# Minibinder design against an ASCH domain-containing protein

The target was an ASCH domain-containing protein from Pseudomonadota.

Target sequence: MDLILPLKRKWFEQIQQGIKPFEYRLKTEYWRRRLEGKSYTNVIFTLGYPRRNDETRRIKKPYAGYEIQTVICDEWSNQPQEVYAIHVMQPANR

Starting binder sequence: QLSFREQLTSFFLAFEQGMPSKEFYKRLKEFMKNPEFKEVMKELLGNMPKDFAKAIKAFIKKVEQ

Computed backbone of the complex, before any changes:
Amino acid sequence: MDLILPLKRKWFEQIQQGIKPFEYRLKTEYWRRRLEGKSYTNVIFTLGYPRRNDETRRIKKPYAGYEIQTVICDEWSNQPQEVYAIHVMQPANR
Amino acid sequence: QLSFREQLTSFFLAFEQGMPSKEFYKRLKEFMKNPEFKEVMKELLGNMPKDFAKAIKAFIKKVEQ
Repeated sequence: MDLILPLKRKWFEQIQQGIKPFEYRLKTEYWRRRLEGKSYTNVIFTLGYPRRNDETRRIKKPYAGYEIQTVICDEWSNQPQEVYAIHVMQPANR
Repeated sequence: QLSFREQLTSFFLAFEQGMPSKEFYKRLKEFMKNPEFKEVMKELLGNMPKDFAKAIKAFIKKVEQ
């Protein structure tokens, strides 16, 4: 079973460039149900919501789990928010 | 300049990352006033992950009541 994470172009391109270590989702009940206590084989990052056969808008990586972090970012009014930080790059000694 | 499809896509991507429910419904109601909404949503729902598409359909139904 694979975890599908749609992204805006900015973040998708950072994954292509190999410079984005985590993808963040706000710690909500929706994401709790999809992440806590769940096992995934792969994570699939998509550029928006591509048609099923558009592989140029998909990046598939082994799923490496998540961490809980507190982040401050413009997307959430520059307020500290607890997030699921889903690994994009494989963690080094984990 | 973003098309209506691009604006609506960006809106759902932002909601998926995290958005307060009050803000989400307020903005969804505004998008639903556009006459292109039904046609564009049909395409977007077909391309969304299944669980997310199910949630979005439910939210649209709630607004339509």

All structures and changes in binding described here were predicted, not measured.

## 1. Pro49Ala + Asp51Leu

Pro49Ala + Asp51Leu weakened predicted binding to the target. The binder's loop residue Pro49 had rested against target Ile4, Pro6 and Tyr49, whereas the smaller alanine only grazed Ile4. In helix 4, uncharged Leu51 gave up the salt bridge to target Arg34. Either loss could have been responsible.

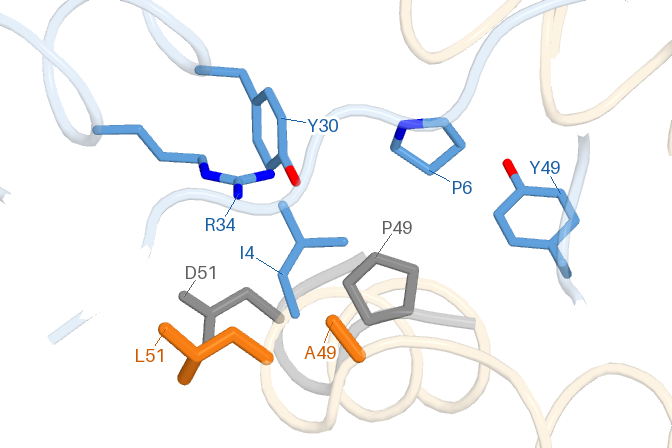
Pro49Ala + Asp51Leu near target Ile4, Pro6, Arg34 and Tyr49, with old side chains gray, new ones orange and target residues blue. In every panel, a dashed line is a polar contact in that particular model; a bond that most other predictions lack is treated as absent in the text.

## 2. Gln17Ile + Phe52Val

Gln17Ile + Phe52Val was likely a poorer binder than the parent sequence. In helix 1, Ile17 kept the backbone hydrogen bond with target Leu26 and added packing on Trp76. Val52, in helix 4, lost phenylalanine's contact with target Tyr49, which may have outweighed that gain.

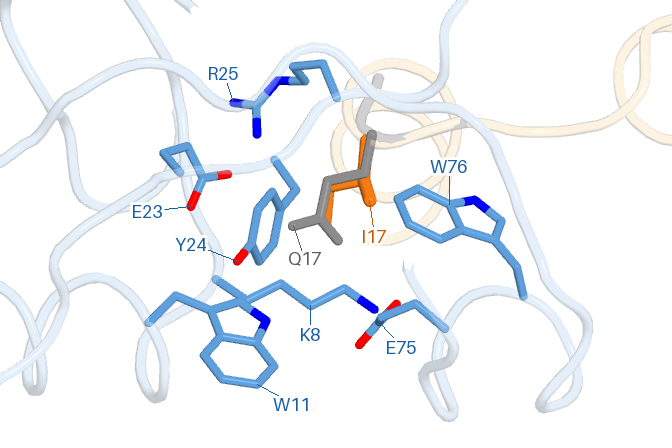
Gln17Ile beside target Glu23, Arg25, Glu75 and Trp76.

## 3. Met19Leu + Pro49Arg

With Met19Leu + Pro49Arg, the modelled binder held the target far less firmly. Loop residue Met19 had only brushed target Leu26, and leucine made no stable contact. Arg49 hydrogen-bonded to target Tyr30, but lost Pro6 and Tyr49 and brought positive charge close to Arg34, making it the likelier cause.

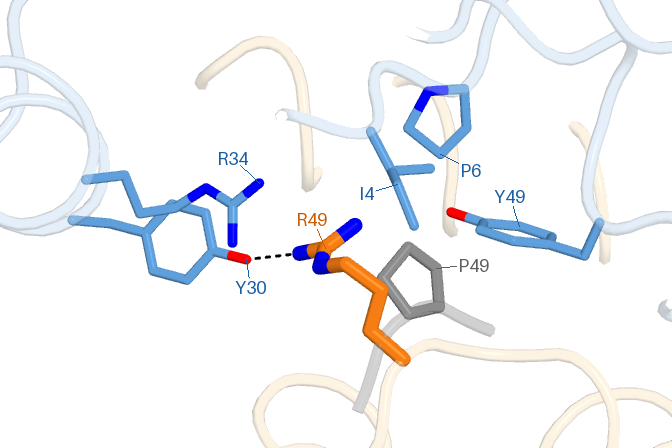
Pro49Arg near target Ile4, Pro6, Tyr30, Arg34 and Tyr49.

## 4. Phe12Met + Asn47Glu

The Phe12Met + Asn47Glu mutant was expected to bind much more weakly than the parent sequence. Met12, in helix 1, still lay against target Tyr49 but lost the backbone hydrogen bond to it. In helix 3, Glu47 left target Pro50 and formed a salt bridge with Arg51. Binder Glu43 lost its own bridge to that arginine, so the new charge apparently just replaced an existing pairing.

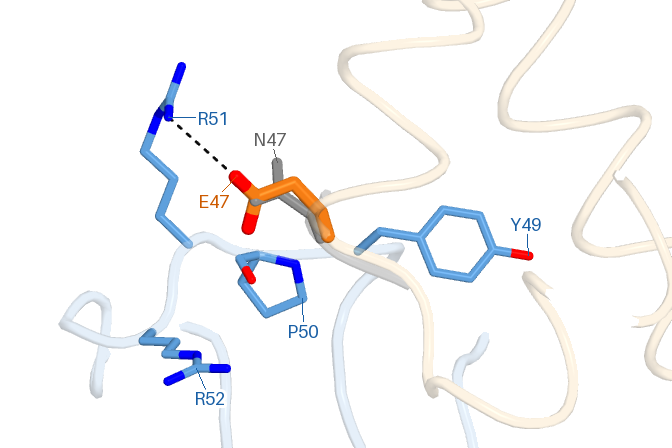
Asn47Glu beside target Tyr49, Pro50, Arg51 and Arg52.

## 5. Ser10Thr + Phe52Tyr

Here Ser10Thr + Phe52Tyr lowered predicted binding sharply. Thr10, in helix 1, skimmed target Lys8 as serine had, while Tyr52 stayed on target Tyr49 and also reached Tyr30. These contacts did not explain the drop.

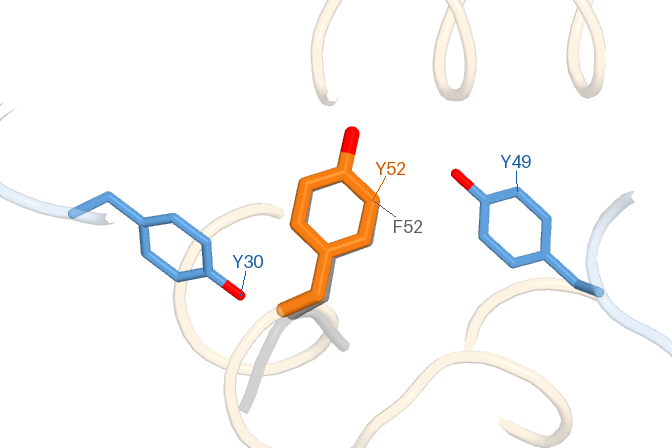
Phe52Tyr with target Tyr30 and Tyr49.

## 6. Gln17Lys + Asn47Leu

When Gln17Lys + Asn47Leu was introduced, predicted recognition of the target improved, and this mutant became the parent sequence. Gln17 had offered only its backbone bond to target Leu26. Lysine kept it, formed a salt bridge with Glu23, hydrogen-bonded to the Tyr24 backbone and packed against Arg25 and Glu75. The nearby acids plausibly offset the like charge of Arg25, which also paired with binder Glu16.

Leu47 lost target Pro50 but laid a nonpolar side chain against Tyr49 and Arg51. The gain, which could not be assigned to either mutation alone, came despite the loss of binder Glu43's salt bridge and of some contact between the binder's phenylalanines and target Tyr49.

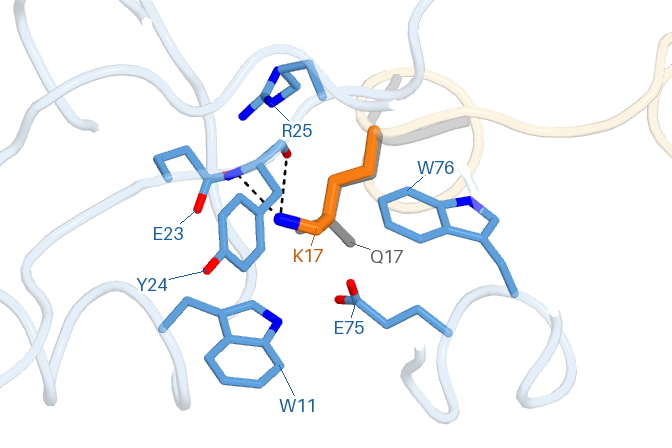
Gln17Lys among target Glu23, Tyr24, Arg25 and Glu75.

## 7. Leu13Gln + Asp51Glu

Leu13Gln + Asp51Glu greatly weakened computed binding. Leu13, in helix 1, had nestled among target Pro6, Leu7, Lys8, Gly48 and Tyr49. Glutamine hydrogen-bonded to the Leu7 backbone but packed only on Lys8 and Tyr49, suggesting that a polar group was a poor trade for that snug fit. The longer Glu51 touched target Arg34 without keeping the salt bridge.

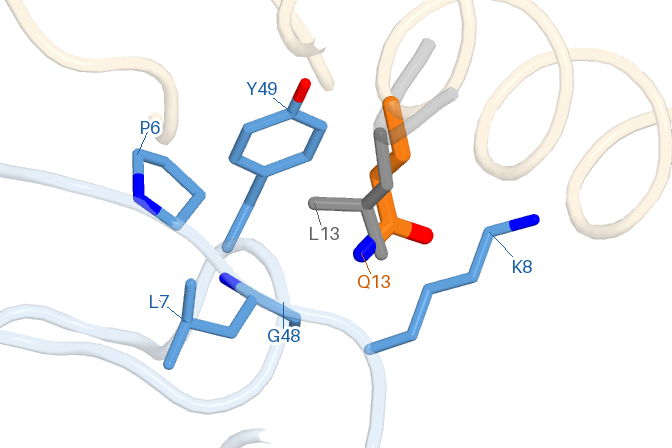
Leu13Gln among target Pro6, Leu7, Lys8, Gly48 and Tyr49.

## 8. Pro49Ala + Phe52Trp

Pro49Ala + Phe52Trp was likely a far poorer binder than the parent sequence, and could not be placed reliably on the target. Removing the proline ring may have cost the packing on target Ile4, Pro6 and Tyr49. Tryptophan also added bulk where Phe52 had by then made only glancing contacts.

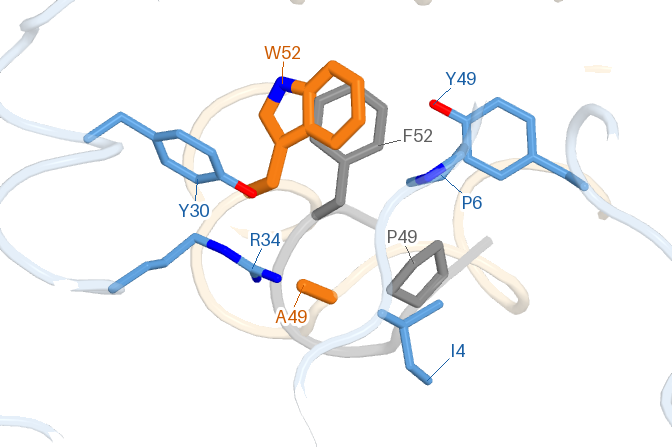
Pro49Ala + Phe52Trp with target Ile4, Pro6, Tyr30, Arg34 and Tyr49.

## 9. Lys17Phe + Met48Tyr

With Lys17Phe + Met48Tyr, the binder was predicted to hold the target much less firmly, and its bound position was uncertain. Phenylalanine could not supply lysine's salt bridge to target Glu23. Tyrosine replaced a flexible loop methionine that had leaned on target Tyr49, and may have fitted poorly.

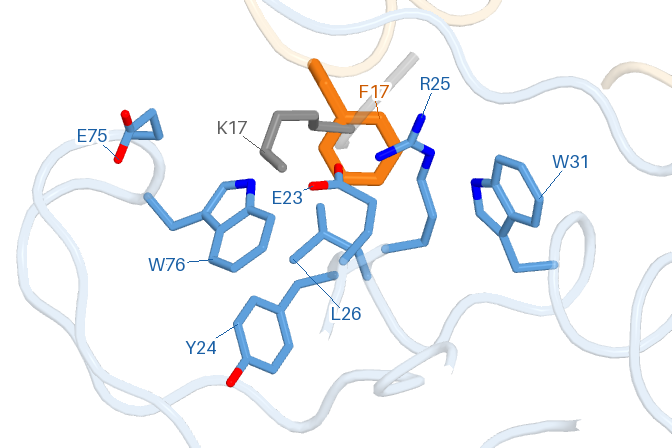
Lys17Phe with target Glu23, Tyr24, Arg25, Leu26 and Glu75.

## 10. Ala14Phe + Lys17Glu

One would have expected Ala14Phe + Lys17Glu to bind more weakly than the parent sequence. In helix 1, Ala14 had hardly reached target Lys8, and phenylalanine found Glu75. Glu17, however, retained only the backbone bond with Leu26, and binder Glu16 lost its bridge to Arg25. A negative charge probably did not suit the neighborhood of target Glu23 and Glu75.

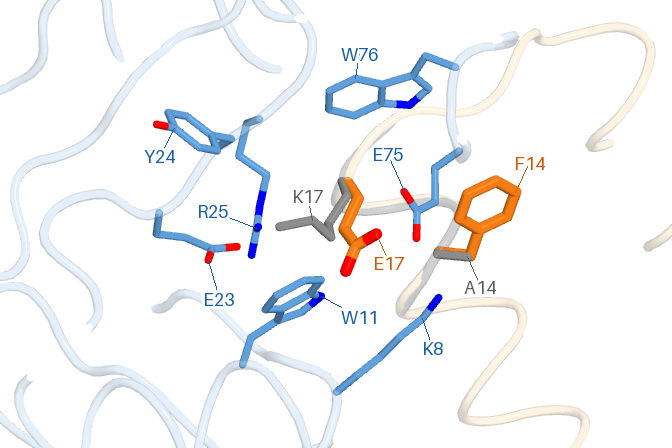
Ala14Phe + Lys17Glu near target Lys8, Glu23, Arg25 and Glu75.

## 11. Leu13Met + Glu16Gln

Here Leu13Met + Glu16Gln lowered modelled binding steeply. Met13 touched the same target residues as leucine. Gln16, in helix 1, kept its hydrogen bonds to target Trp31 and Tyr49 but, being neutral, lost the salt bridge with Arg25. Binder Phe12 also came off Tyr49. The lost charge and methionine's different shape were both plausible causes.

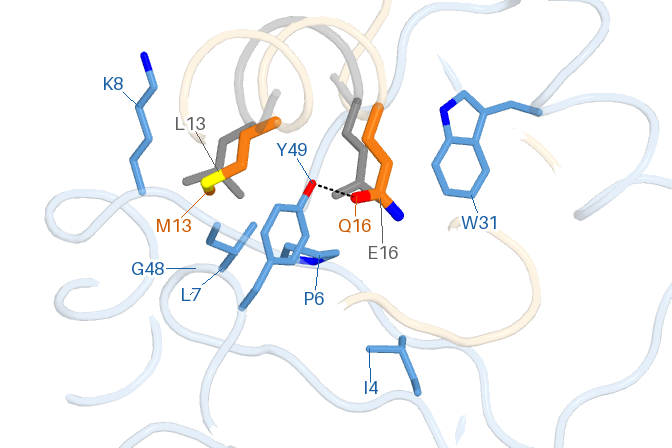
Leu13Met + Glu16Gln with target Pro6, Leu7, Lys8, Trp31 and Tyr49.

## 12. Leu47Val + Pro49Val

Once Leu47Val + Pro49Val was made, predicted recognition deteriorated severely, leaving no dependable bound arrangement. The shorter Val47 may have fallen short of target Tyr49 and Arg51, while Val49 lacked the ring that had constrained the loop beside target Ile4 and Pro6.

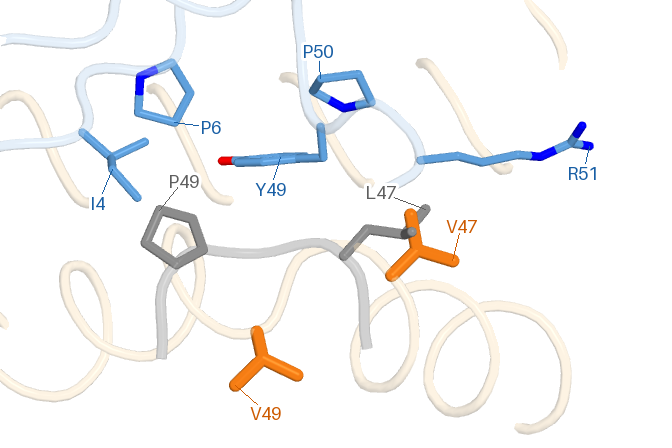
Leu47Val + Pro49Val laid onto the parent's pose, with target Ile4, Pro6, Tyr49, Pro50 and Arg51.

## 13. Phe12Leu + Glu16Asp

Phe12Leu + Glu16Asp left predicted binding about as it was, and the parent sequence was kept. Leu12 took over the packing on target Tyr49. The shorter Asp16 lost Pro6 and Tyr49 but retained the Arg25 salt bridge and the backbone bond to Trp31, suggesting that charge mattered more than length here.

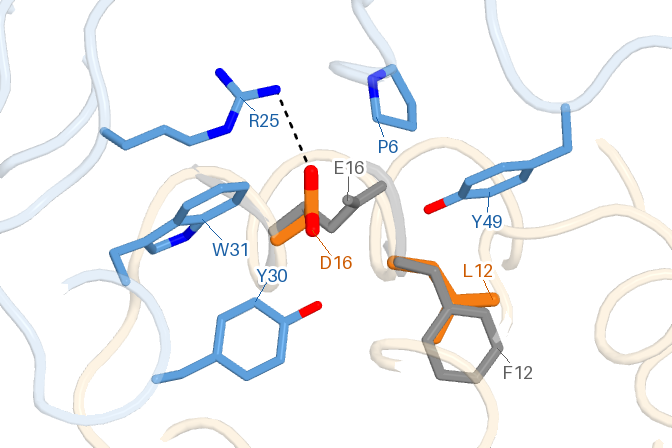
Phe12Leu + Glu16Asp with target Pro6, Arg25, Trp31 and Tyr49.

## 14. Lys17Arg + Leu47Tyr

Lys17Arg + Leu47Tyr was likely on par with the parent sequence, and was not carried forward. Arg17 bridged to target Glu23 and Glu75 and touched Trp11, but lost the Tyr24 hydrogen bond and sat near positive Lys20 and Arg25. Tyr47 added target Pro50 to leucine's contacts, while binder Glu16 lost its salt bridge. Gains and losses may have cancelled.

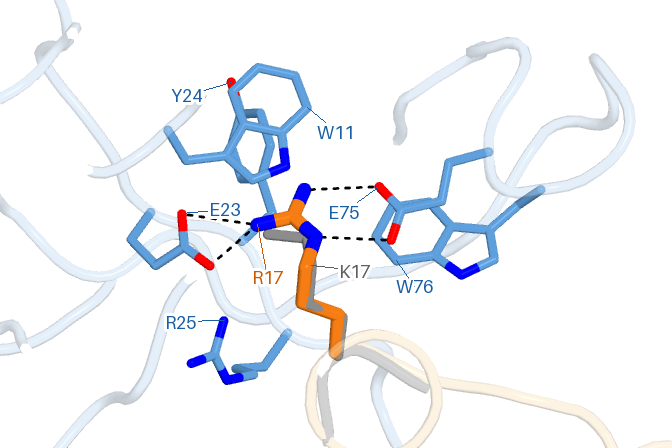
Lys17Arg among target Trp11, Glu23, Tyr24, Arg25 and Glu75.

## 15. Lys17Tyr + Pro49Leu

With Lys17Tyr + Pro49Leu, the binder's computed hold on the target was far weaker. Tyr17 reached target Lys8 and Trp11, but made a hydrogen bond to Glu23 in place of the salt bridge. Leu49 kept only target Ile4, and binder Gly18 lost its backbone bond to Trp76. Both mutations plausibly contributed.

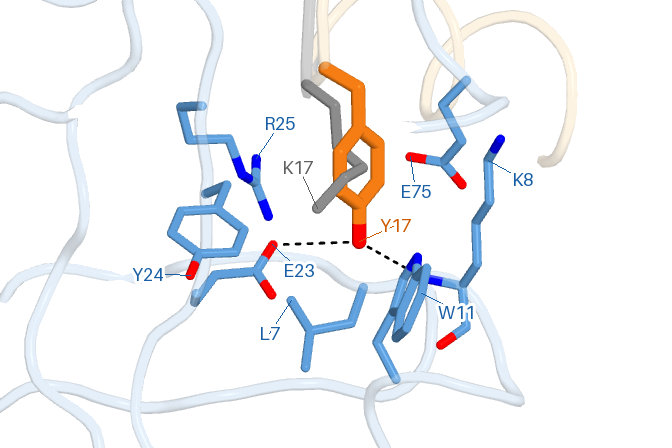
Lys17Tyr near target Lys8, Trp11, Glu23 and Arg25.

## 16. Leu2Met + Ala14Asp

The Leu2Met + Ala14Asp mutant was expected to bind more tightly, and became the parent sequence. Neither residue at position 2, in the N-terminal loop, contacted the target consistently. Asp14 turned alanine's marginal contact with target Lys8 into a salt bridge, and binder Ser10 gained a hydrogen bond to the same lysine. This charge pairing was the likelier source of the gain, though it was not tried alone.

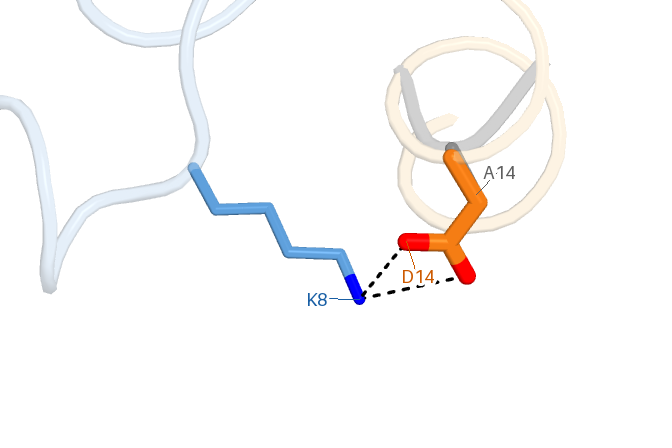
Ala14Asp beside target Lys8.

## 17. Ser10Pro + Phe52Leu

Here Ser10Pro + Phe52Leu kept predicted binding roughly steady, so the parent sequence stood. Pro10 lacked the hydroxyl for the hydrogen bond to target Lys8. Leu52 packed on target Tyr49, whereas phenylalanine had rested on Tyr30. Binder Glu43 regained its salt bridge with Arg51, perhaps in compensation.

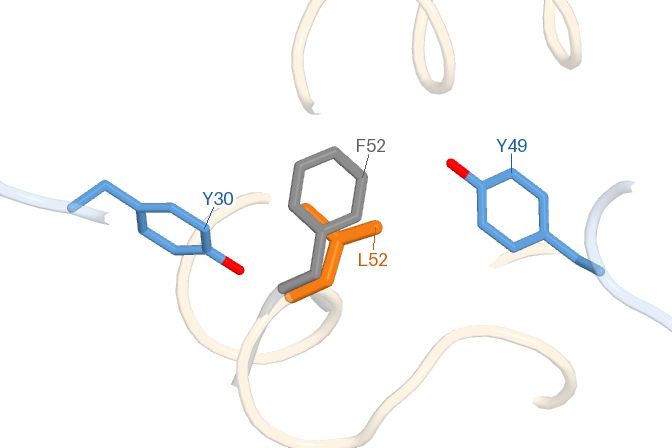
Phe52Leu with target Tyr30 and Tyr49.

## The final design and what the target favored

The best design was mutant 16, carrying Leu2Met + Ala14Asp + Gln17Lys + Asn47Leu. It was predicted to bind better than the starting sequence, with a confidently modelled interface.

Final binder sequence: QMSFREQLTSFFLDFEKGMPSKEFYKRLKEFMKNPEFKEVMKELLGLMPKDFAKAIKAFIKKVEQ

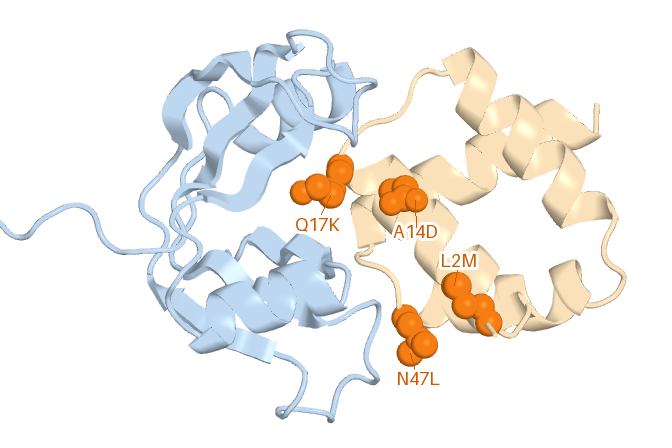
The whole final complex, with the target pale blue, the binder pale orange and side chains that differ from the start as orange spheres.

Because mutations came in pairs, preferences at single positions remained inferences. The predictions favored nonpolar packing around target Tyr49 and Pro6, supplied by binder Phe12, Leu13, Leu47, Met48 and Pro49. Every mutant that replaced Leu13 or Pro49 fared worse. Leucine appeared acceptable at 12 and tyrosine at 47.

Around this patch, the predictions favored complementary charges: aspartate at binder position 14 for target Lys8, lysine or arginine at 17 for Glu23, and aspartate at 51 for Arg34. An acid also seemed preferable at 16, although its bridge to target Arg25 was absent from the final model. Backbone hydrogen bonds from binder residues 16, 17 and 18 to target Trp31, Leu26 and Trp76 completed this edge.

The substitutions to avoid, each seen only in mutants with weaker predicted binding, were acidic, aromatic or isoleucine side chains at 17, glutamate or valine at 47, and tyrosine at 48. At 52, the predictions favored phenylalanine or leucine over valine, tyrosine or tryptophan.